# Single replacements in a minibinder against a TIGR02265 family protein

Target, a TIGR02265 family protein from Archangiaceae: MAVNDSVGLGGAKADAWERELARRSNLVAERHTVRGMYFNGTLEALRSLGREPLVRRCVEESGESRFLDFFSYPARMHYQMVSTALPALAEEYGGAEEGLRRLGQQVAQRVWGLGVGKVMLSLSPLSPRQLQSALPMAYRTSVSFGEYEVRWMGPCSGRLTLKQDFMPYPFHEGMVKTSLDLWGGRAVRVSGRQTGGLDSECDFWWQ

Starting minibinder: MSKEEKRKAKKAKELLKKMDEIDELMGKALAKIMKAMGEDVKSGDNEHDNKLIEKARKEPDKELAELQAEYRAYQKQLNAL

Co-folded model of the target and the binder:
């Protein structure tokens, strides 16, 4: 039954999201990269939960001694780290979907909390609309793949379309929400959905 | 400690310093992209914004790739000590 795919318990939903992440990771090519700040944001999410042994395991499994925020690394390496982290995130946040969403929030916090991000915050007016117009650029400077577009549906609402992006939509819900929150959006809401094998949409609005 | 061990330690310190300097330069290059984003991207005109992003990242992306290659070269030297 199709209705059973939305089980409210984290266990069944966790398995579905873990399998979807694995499926997406298998489609990653060697040319695909993400910047180290994605890794560091992921590790910070685990540190914030007191999961230091898991942080050490993630770093050891990567083969790196540390990640430089602006250095590019194989994207498959990051998706392996997310796969390793997801069970702990699901346990802490009541399911894999919320775990992915909270992870996206933490990665966005890393991106905008770096010295570069702080400079940009000081130069730009605090406007969710202006930041949301720049979301495609934030993605394109952070990853080597994907097509990203924003279409406005009103003065305080719009849609982010993501094509050929390997992360599932809950991760992007978290990134968009945090980005808009940091730029002063009030009561920000984000609602994502899968629209294709590697395609998603995130509707967003604020007050 | 042997003279050779002292030479390796000195070289390692030099390599680590160069790698730290590259990290700082990488941050500055990325800031250039993000500053251009904040000054000129317009809501609702995706074709304009995409073209602006492509233009704005072209030179900084080349600089970042070169810095990354240089960093990797220093890392290789450090690992060989």
């Amino acid at each position: 039954m199709a209705v059973n795919d939305s089980v409210g318990l984290g266990g069944a939903k966790a398995d579905a999201w873990e399998r979807e992440l694995a499926r997406r990771s298998n489609l990653v090519a060697e040319r695909h990269t993400v910047r180290g700040m994605y890794f560091n944001g992921t590790l910070e999410a685990l540190r914030s939960l007191g999961r230091e042994p898991l942080v050490r395991r993630c770093v050891e499994e990567s083969g790196e001694s540390r990640f430089l925020d602006f250095f590019s690394y194989p994207a498959r390496m990051h998706y392996q780290m997310v796969s390793t982290a997801l069970p702990a995130l699901a346990e802490e946040y009541g399911g894999a979907e919320e775990g992915l969403r909270r992870l996206g929030q933490q990665v966005a916090q890393r991106v905008w909390g770096l010295g570069v991000g702080k400079v940009m915050l000081s130069l730009s007016p605090l406007s969710p609309r202006q930041l949301q117009s720049a979301l495609p650029m934030a993605y394109r400077t952070s990853v080597s793949f994907g097509e990203y577009e924003v279409r406005w549906m009103g003065p305080c609402s719009g849609r982010l379309t993501l094509k050929q992006d390997f992360m599932p939509y809950p991760f992007h819900e978290g990134m968009v929400k945090t980005s808009l929150d940091l730029w002063g959006g009030r009561a920000v809401r984000v609602s994502g959905r899968q629209t294709g094998g590697l395609d998603s949409e995130c509707d967003f609005w604020w007050q | 400690m042997s003279k050779e061990e002292k030479r390796k330690a000195k070289k390692a310190k030099e390599l680590l310093k160069k790698m730290d300097e590259i990290d700082e330069l990488m941050g500055k290059a990325l800031a250039k992209i993000m500053k251009a984003m904040g000054e000129d991207v317009k809501s609702g005109d995706n074709e304009h914004d995409n073209k602006l992003i492509e233009k704005a990242r072209k030179e900084p992306d080349k600089e970042l790739a070169e810095l990354q290659a240089e960093y990797r070269a220093y890392q290789k030297q450090l690992n060989a000590l």

Every structure and every verdict on binding below came from computation, not measurement.

## G27A

The predicted effect of G27A on binding, judged against the starting design, was neutral. In binder helix 1, glycine had grazed target F70 and V116, while alanine grazed only F70. Contacts elsewhere were both gained and lost: target R66, for example, exchanged a salt bridge with binder D20 for a hydrogen bond with binder Y71. The start remained the current lead.

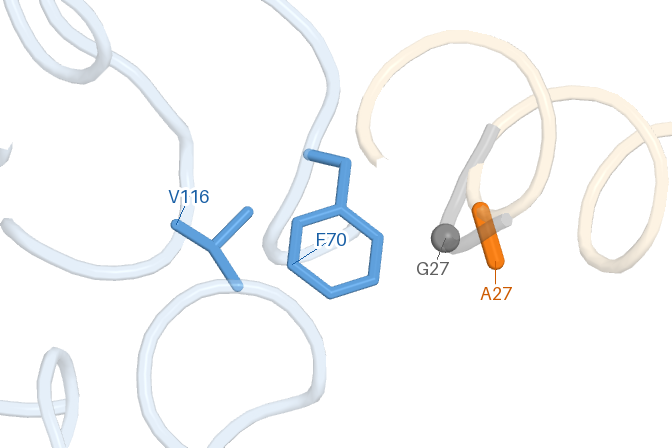
G27A beside target F70 and V116, with the old side chain gray, the new one orange and target residues blue. Only one of the repeated predictions is pictured each time, with dashes for its possible hydrogen bonds; some don't hold up in repeat predictions, and the text doesn't count them.

## Q68I

For Q68I, the prediction was reduced binding. The helix 2 glutamine had rested against target F71 and hydrogen-bonded to the backbone of target S72. Isoleucine's side chain cannot make that bond, which may explain the decline, although the mutant could not be placed reliably on the target.

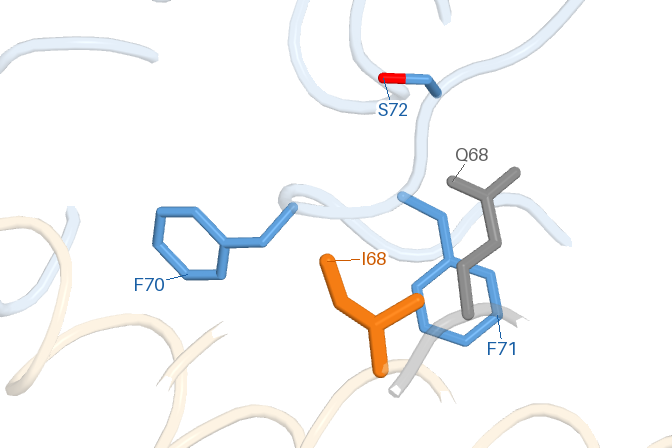
Q68I with target F70, F71 and S72.

## N50F

After N50F, predicted affinity stayed level with the current lead. The helix 2 asparagine had hydrogen-bonded to target R140, whereas phenylalanine only brushed target M137. That hydrogen bond therefore appeared dispensable.

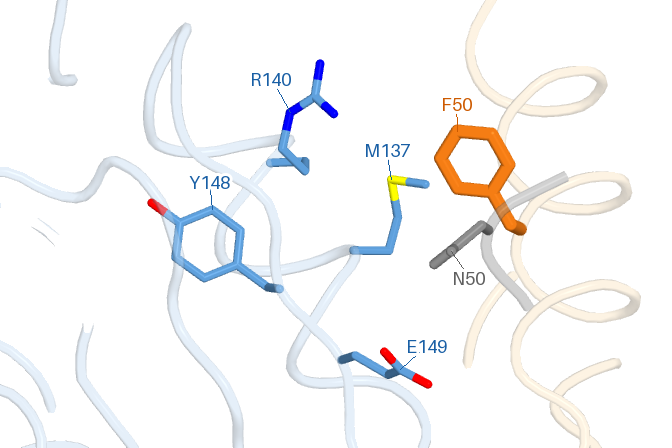
N50F with target M137, R140, Y148 and E149.

## L30K

L30K brought a decline in computed affinity from the current lead. Leucine in helix 1 had packed against target F70, and the lysine mutant yielded no trustworthy pose. A plausible cause was the cost of taking a charged group out of water at a largely nonpolar site.

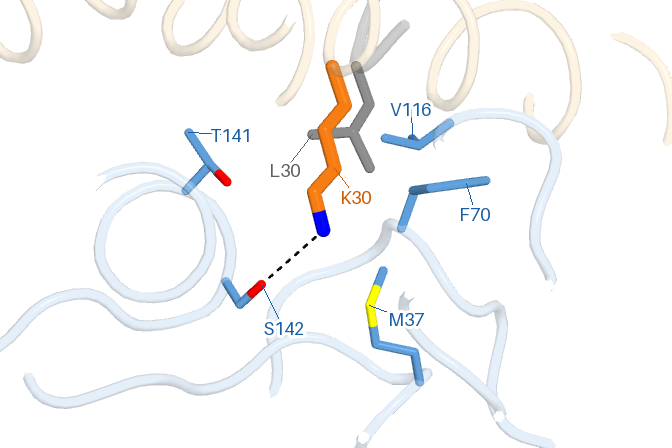
L30K with target M37, F70, V116, T141 and S142.

## D49Y

Modelling suggested that D49Y enhanced recognition of the target. The helix 2 aspartate had scarcely reached target S133, but tyrosine packed against target M137. Aromatic rings pair well with methionine, so this contact probably helped.

Elsewhere, binder M37, V41 and K42 gained contacts with target M120, Q130 and L126, respectively. Binder N46 lost its hydrogen bond to the backbone of target V150, and binder R72 left target F71. This mutant became the current lead.

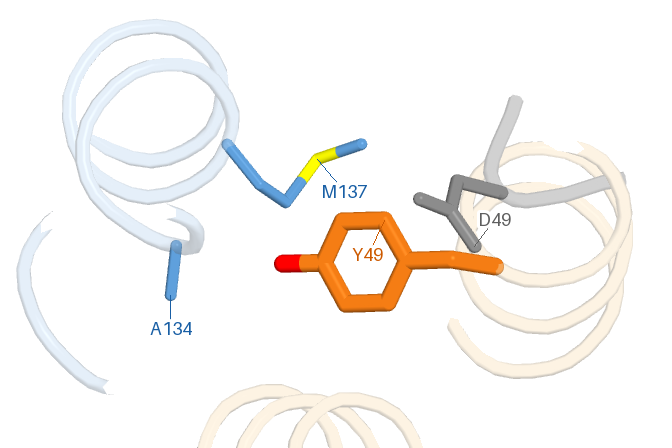
D49Y with target A134 and M137, the previous binder superposed on the mutant's pose.

## D40I

Judged against the current lead, the effect of D40I was a large improvement in predicted binding. Neither residue at this helix 1 position held a steady target contact in this comparison, and the only gain was binder R72 returning to target F71. The contacts did not explain so large a change, though removing a charge near the interface may have contributed. D40I was carried forward with D49Y.

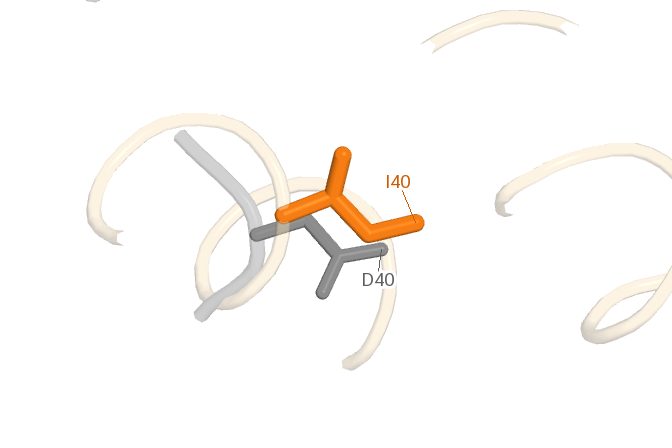
D40I, with no target residue near enough to be drawn.

## M26F

The prediction for M26F was much weaker binding. Methionine and phenylalanine in helix 1 both lay against target F70 and F71, so the contacts alone offered no explanation. A flexible methionine may have fitted around those rings better than a rigid, bulkier side chain could.

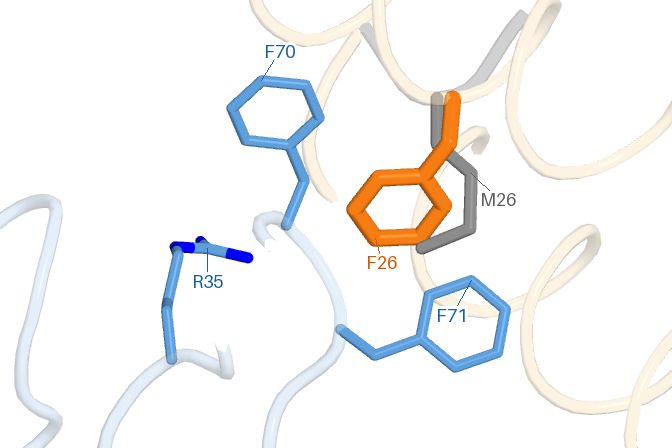
M26F with target R35, F70 and F71.

## R57Y

After R57Y, the binder lost predicted affinity relative to the current lead. The helix 2 arginine had packed against target T141 and hydrogen-bonded to the backbone of target R140, despite the two arginines' like charges. Tyrosine touched both target residues and hydrogen-bonded instead to target T141 and the backbone of target M137. These reasonable-looking contacts did not account for the loss.

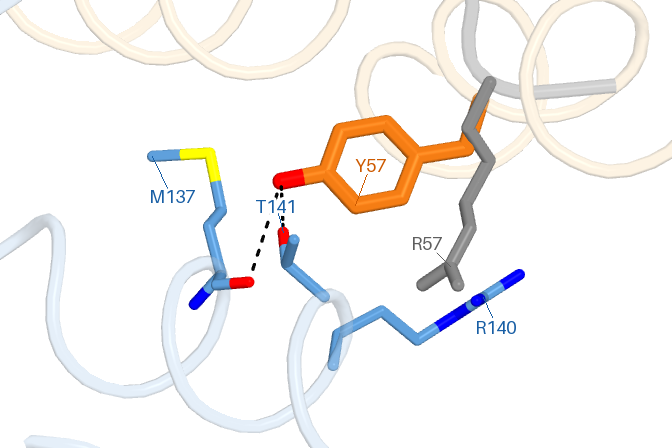
R57Y with target M137, R140 and T141.

## L30H

L30H registered an improvement in computed affinity over the current lead. Leucine had contacted target F70 and V116, while histidine kept only F70, leaving the gain unexplained by contacts. Histidine is flat and mostly uncharged, so it may have suited the neighbouring target ring in a way lysine did not. L30H joined D40I and D49Y in the current lead.

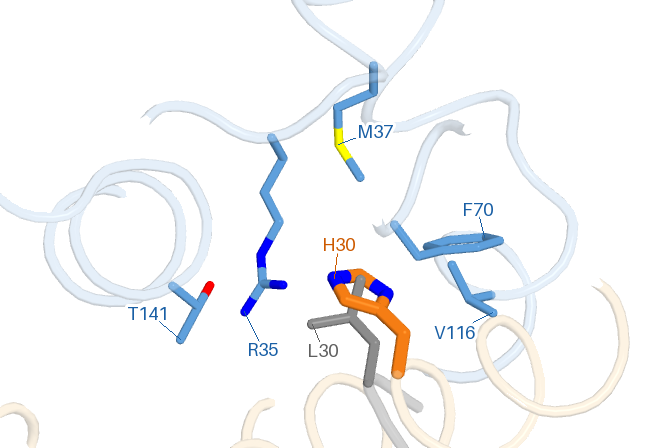
L30H with target R35, M37, F70, V116 and T141.

## I53N

The model suggested that I53N did not affect recognition. Isoleucine in helix 2 had covered target M137 and T141. Asparagine kept the former and hydrogen-bonded to its backbone, perhaps offsetting the lost packing. Binder R57 also lost its contact with target T141 and its proximity to the like-charged target R35.

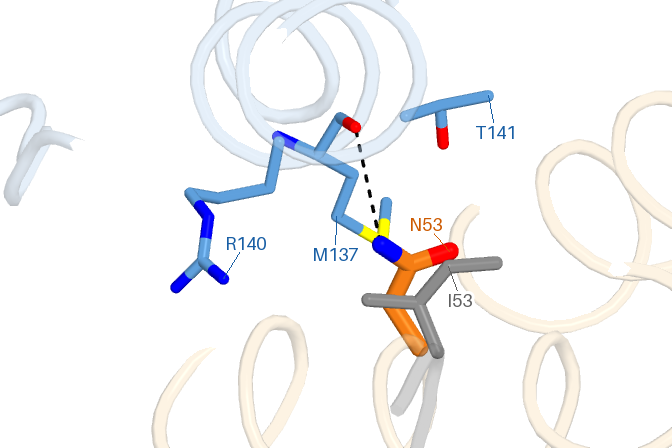
I53N with target M137, R140 and T141.

## L64M

The effect of L64M on predicted binding was neutral. Leucine in helix 2 had only skimmed target R35 and F70. The longer methionine settled against both, while binder V41 lost target L126. Closer packing here brought no net advantage.

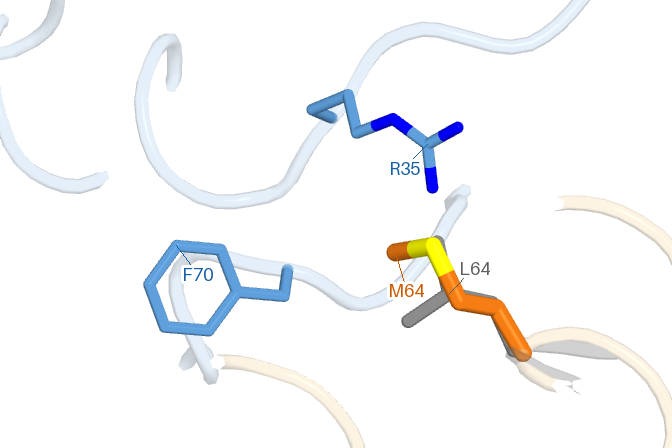
L64M with target R35 and F70.

## G27F

For G27F, the computed verdict was unchanged binding. Where glycine had made only glancing contact, phenylalanine lay against target F70, G115 and V116, but binder D20 lost its salt bridge to target R66. Alanine had lost the same bridge, so gains and losses may have cancelled in both mutants.

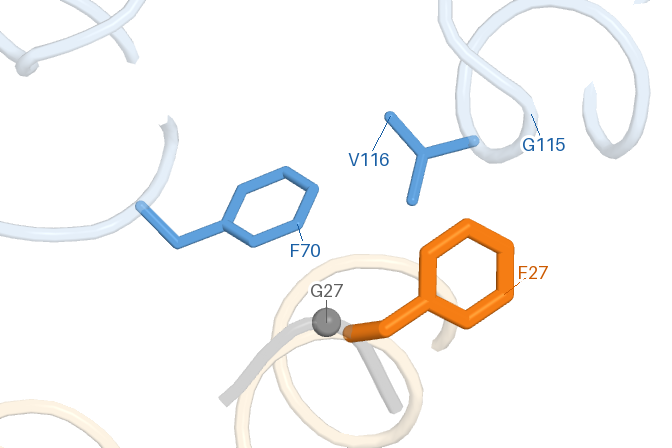
G27F with target F70, G115 and V116.

## V41A

With V41A, the binder matched the current lead in predicted affinity. The helix 1 valine had touched target L126, Q130 and A134. Alanine gave up Q130 but kept the two nonpolar partners, which apparently sufficed.

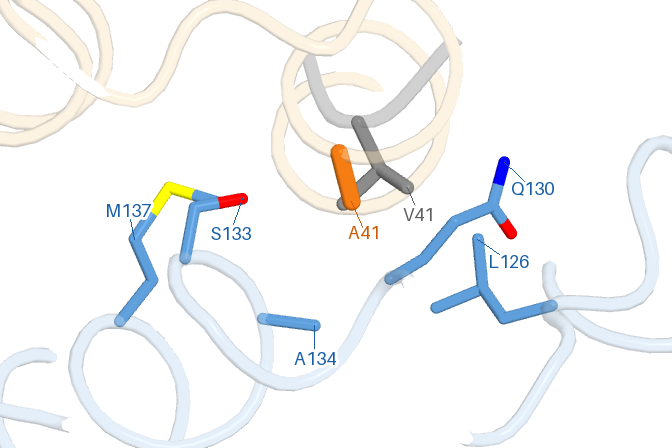
V41A with target L126, Q130, S133, A134 and M137.

## E54W

Computed affinity for E54W showed no real departure from the current lead. The helix 2 glutamate had formed a salt bridge with target R140, whereas tryptophan found no lasting partner. Exposed salt bridges often contribute little because water competes for both charges, and that may have applied here.

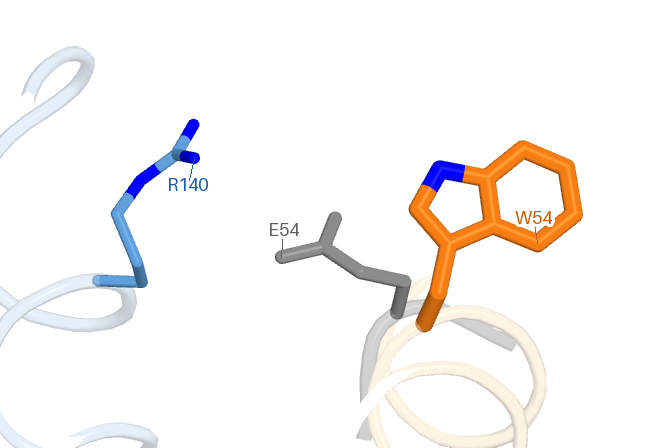
E54W with target R140.

## R57E

Modelling indicated that R57E left recognition about the same. Arginine had sat near the positive target R35 and R140. Glutamate formed a salt bridge with the latter, and binder K42 gained a hydrogen bond to target S124. However, the bond to the target R140 backbone and the packing against target T141 disappeared, possibly cancelling the better charge match.

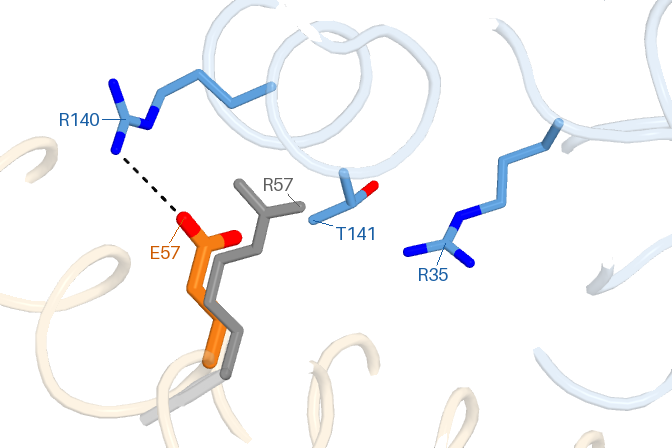
R57E with target R35, R140 and T141.

## V41I

Against the current lead, V41I had a neutral effect on predicted binding. Isoleucine retained target L126, Q130 and A134 and also reached target M137. Together with the alanine mutant, this suggested that size mattered little among the aliphatic residues tried here.

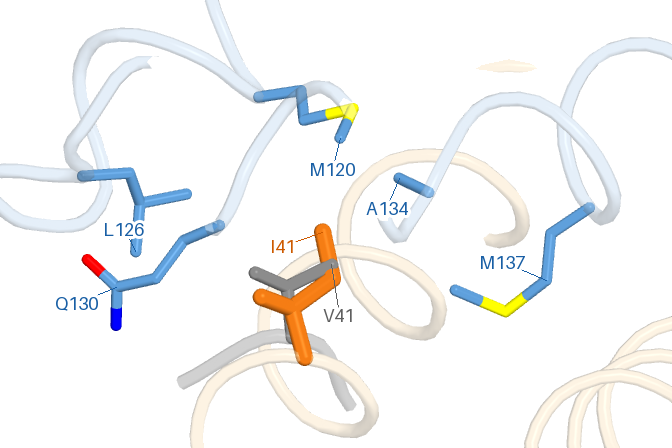
V41I with target M120, L126, Q130, A134 and M137.

## R57H

R57H was predicted to make little difference to binding. Histidine lost arginine's bond to the target R140 backbone, but packed against target M137, R140 and T141 and hydrogen-bonded to the last. Binder M34 and K35 gained contacts with target G117 and M120, respectively. Meanwhile, binder Y49 traded its packing for a hydrogen bond to the target S133 backbone, so the changes may have balanced.

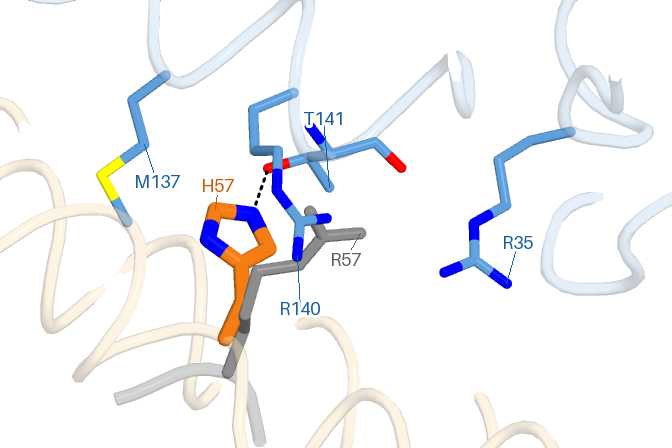
R57H with target R35, M137, R140 and T141.

## D23M

After D23M, predicted affinity remained on a par with the current lead. Both side chains at this helix 1 position leaned on target L68, and binder D20 lost its salt bridge to target R66. Offering that leucine a more hydrophobic partner gave no net benefit.

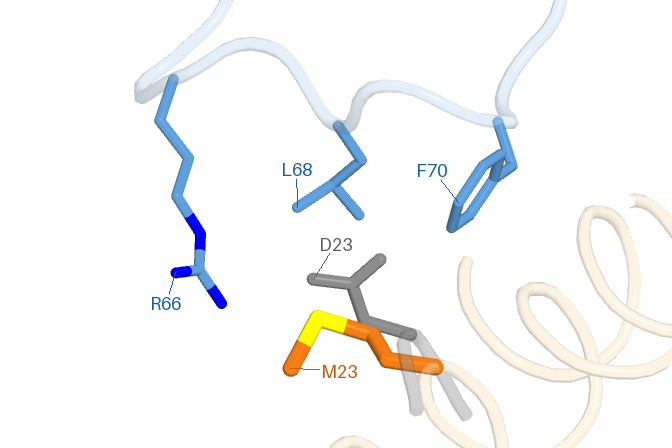
D23M with target R66, L68 and F70.

## The final design: L30H, D40I and D49Y

The best design overall carried L30H, D40I and D49Y. It had a confidently modelled interface and was predicted to bind far better than the start.

Final sequence: MSKEEKRKAKKAKELLKKMDEIDELMGKAHAKIMKAMGEIVKSGDNEHYNKLIEKARKEPDKELAELQAEYRAYQKQLNAL

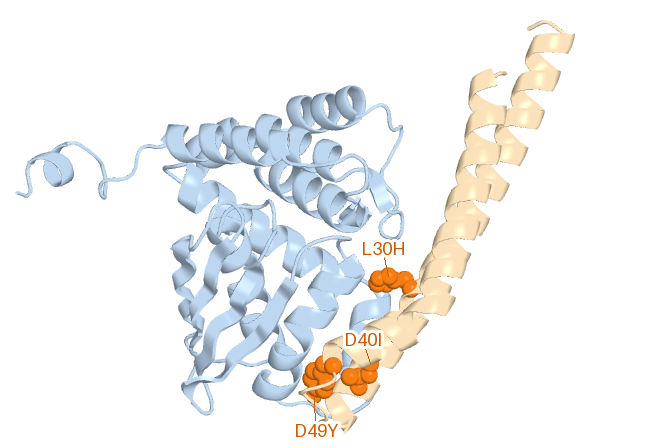
The whole final complex, with the target pale blue, the binder pale orange and the side chains that differ from the start as orange spheres.

## What this target wanted from a binder

The predictions favored covering two largely nonpolar target regions. Around the target loop bearing L68, F70 and F71, binder D23, M26, H30, Q68, Y71 and R72 supplied the packing. The preferred binder side chains were a flexible methionine at 26, histidine over leucine at 30, and a glutamine at 68 able to hydrogen-bond to the target S72 backbone.

On the helical target surface that included V116, M120, A134, M137 and T141, binder A31, I33, M34, M37, V41, Y49 and I53 provided mostly hydrophobic contacts. The predictions favored tyrosine at binder position 49 and, strongly, isoleucine at 40, each over aspartate. Binder I40 touched target M137 in the final model, although that contact had not been steady when the replacement was first assessed.

Binder positions 23, 27, 41, 50, 53, 54 and 64 tolerated the replacements tried, and 57 accepted glutamate or histidine, but added contacts alone did not ensure better predicted binding. The predictions argued against lysine at binder position 30, tyrosine at 57, isoleucine at 68 and, above all, phenylalanine at 26.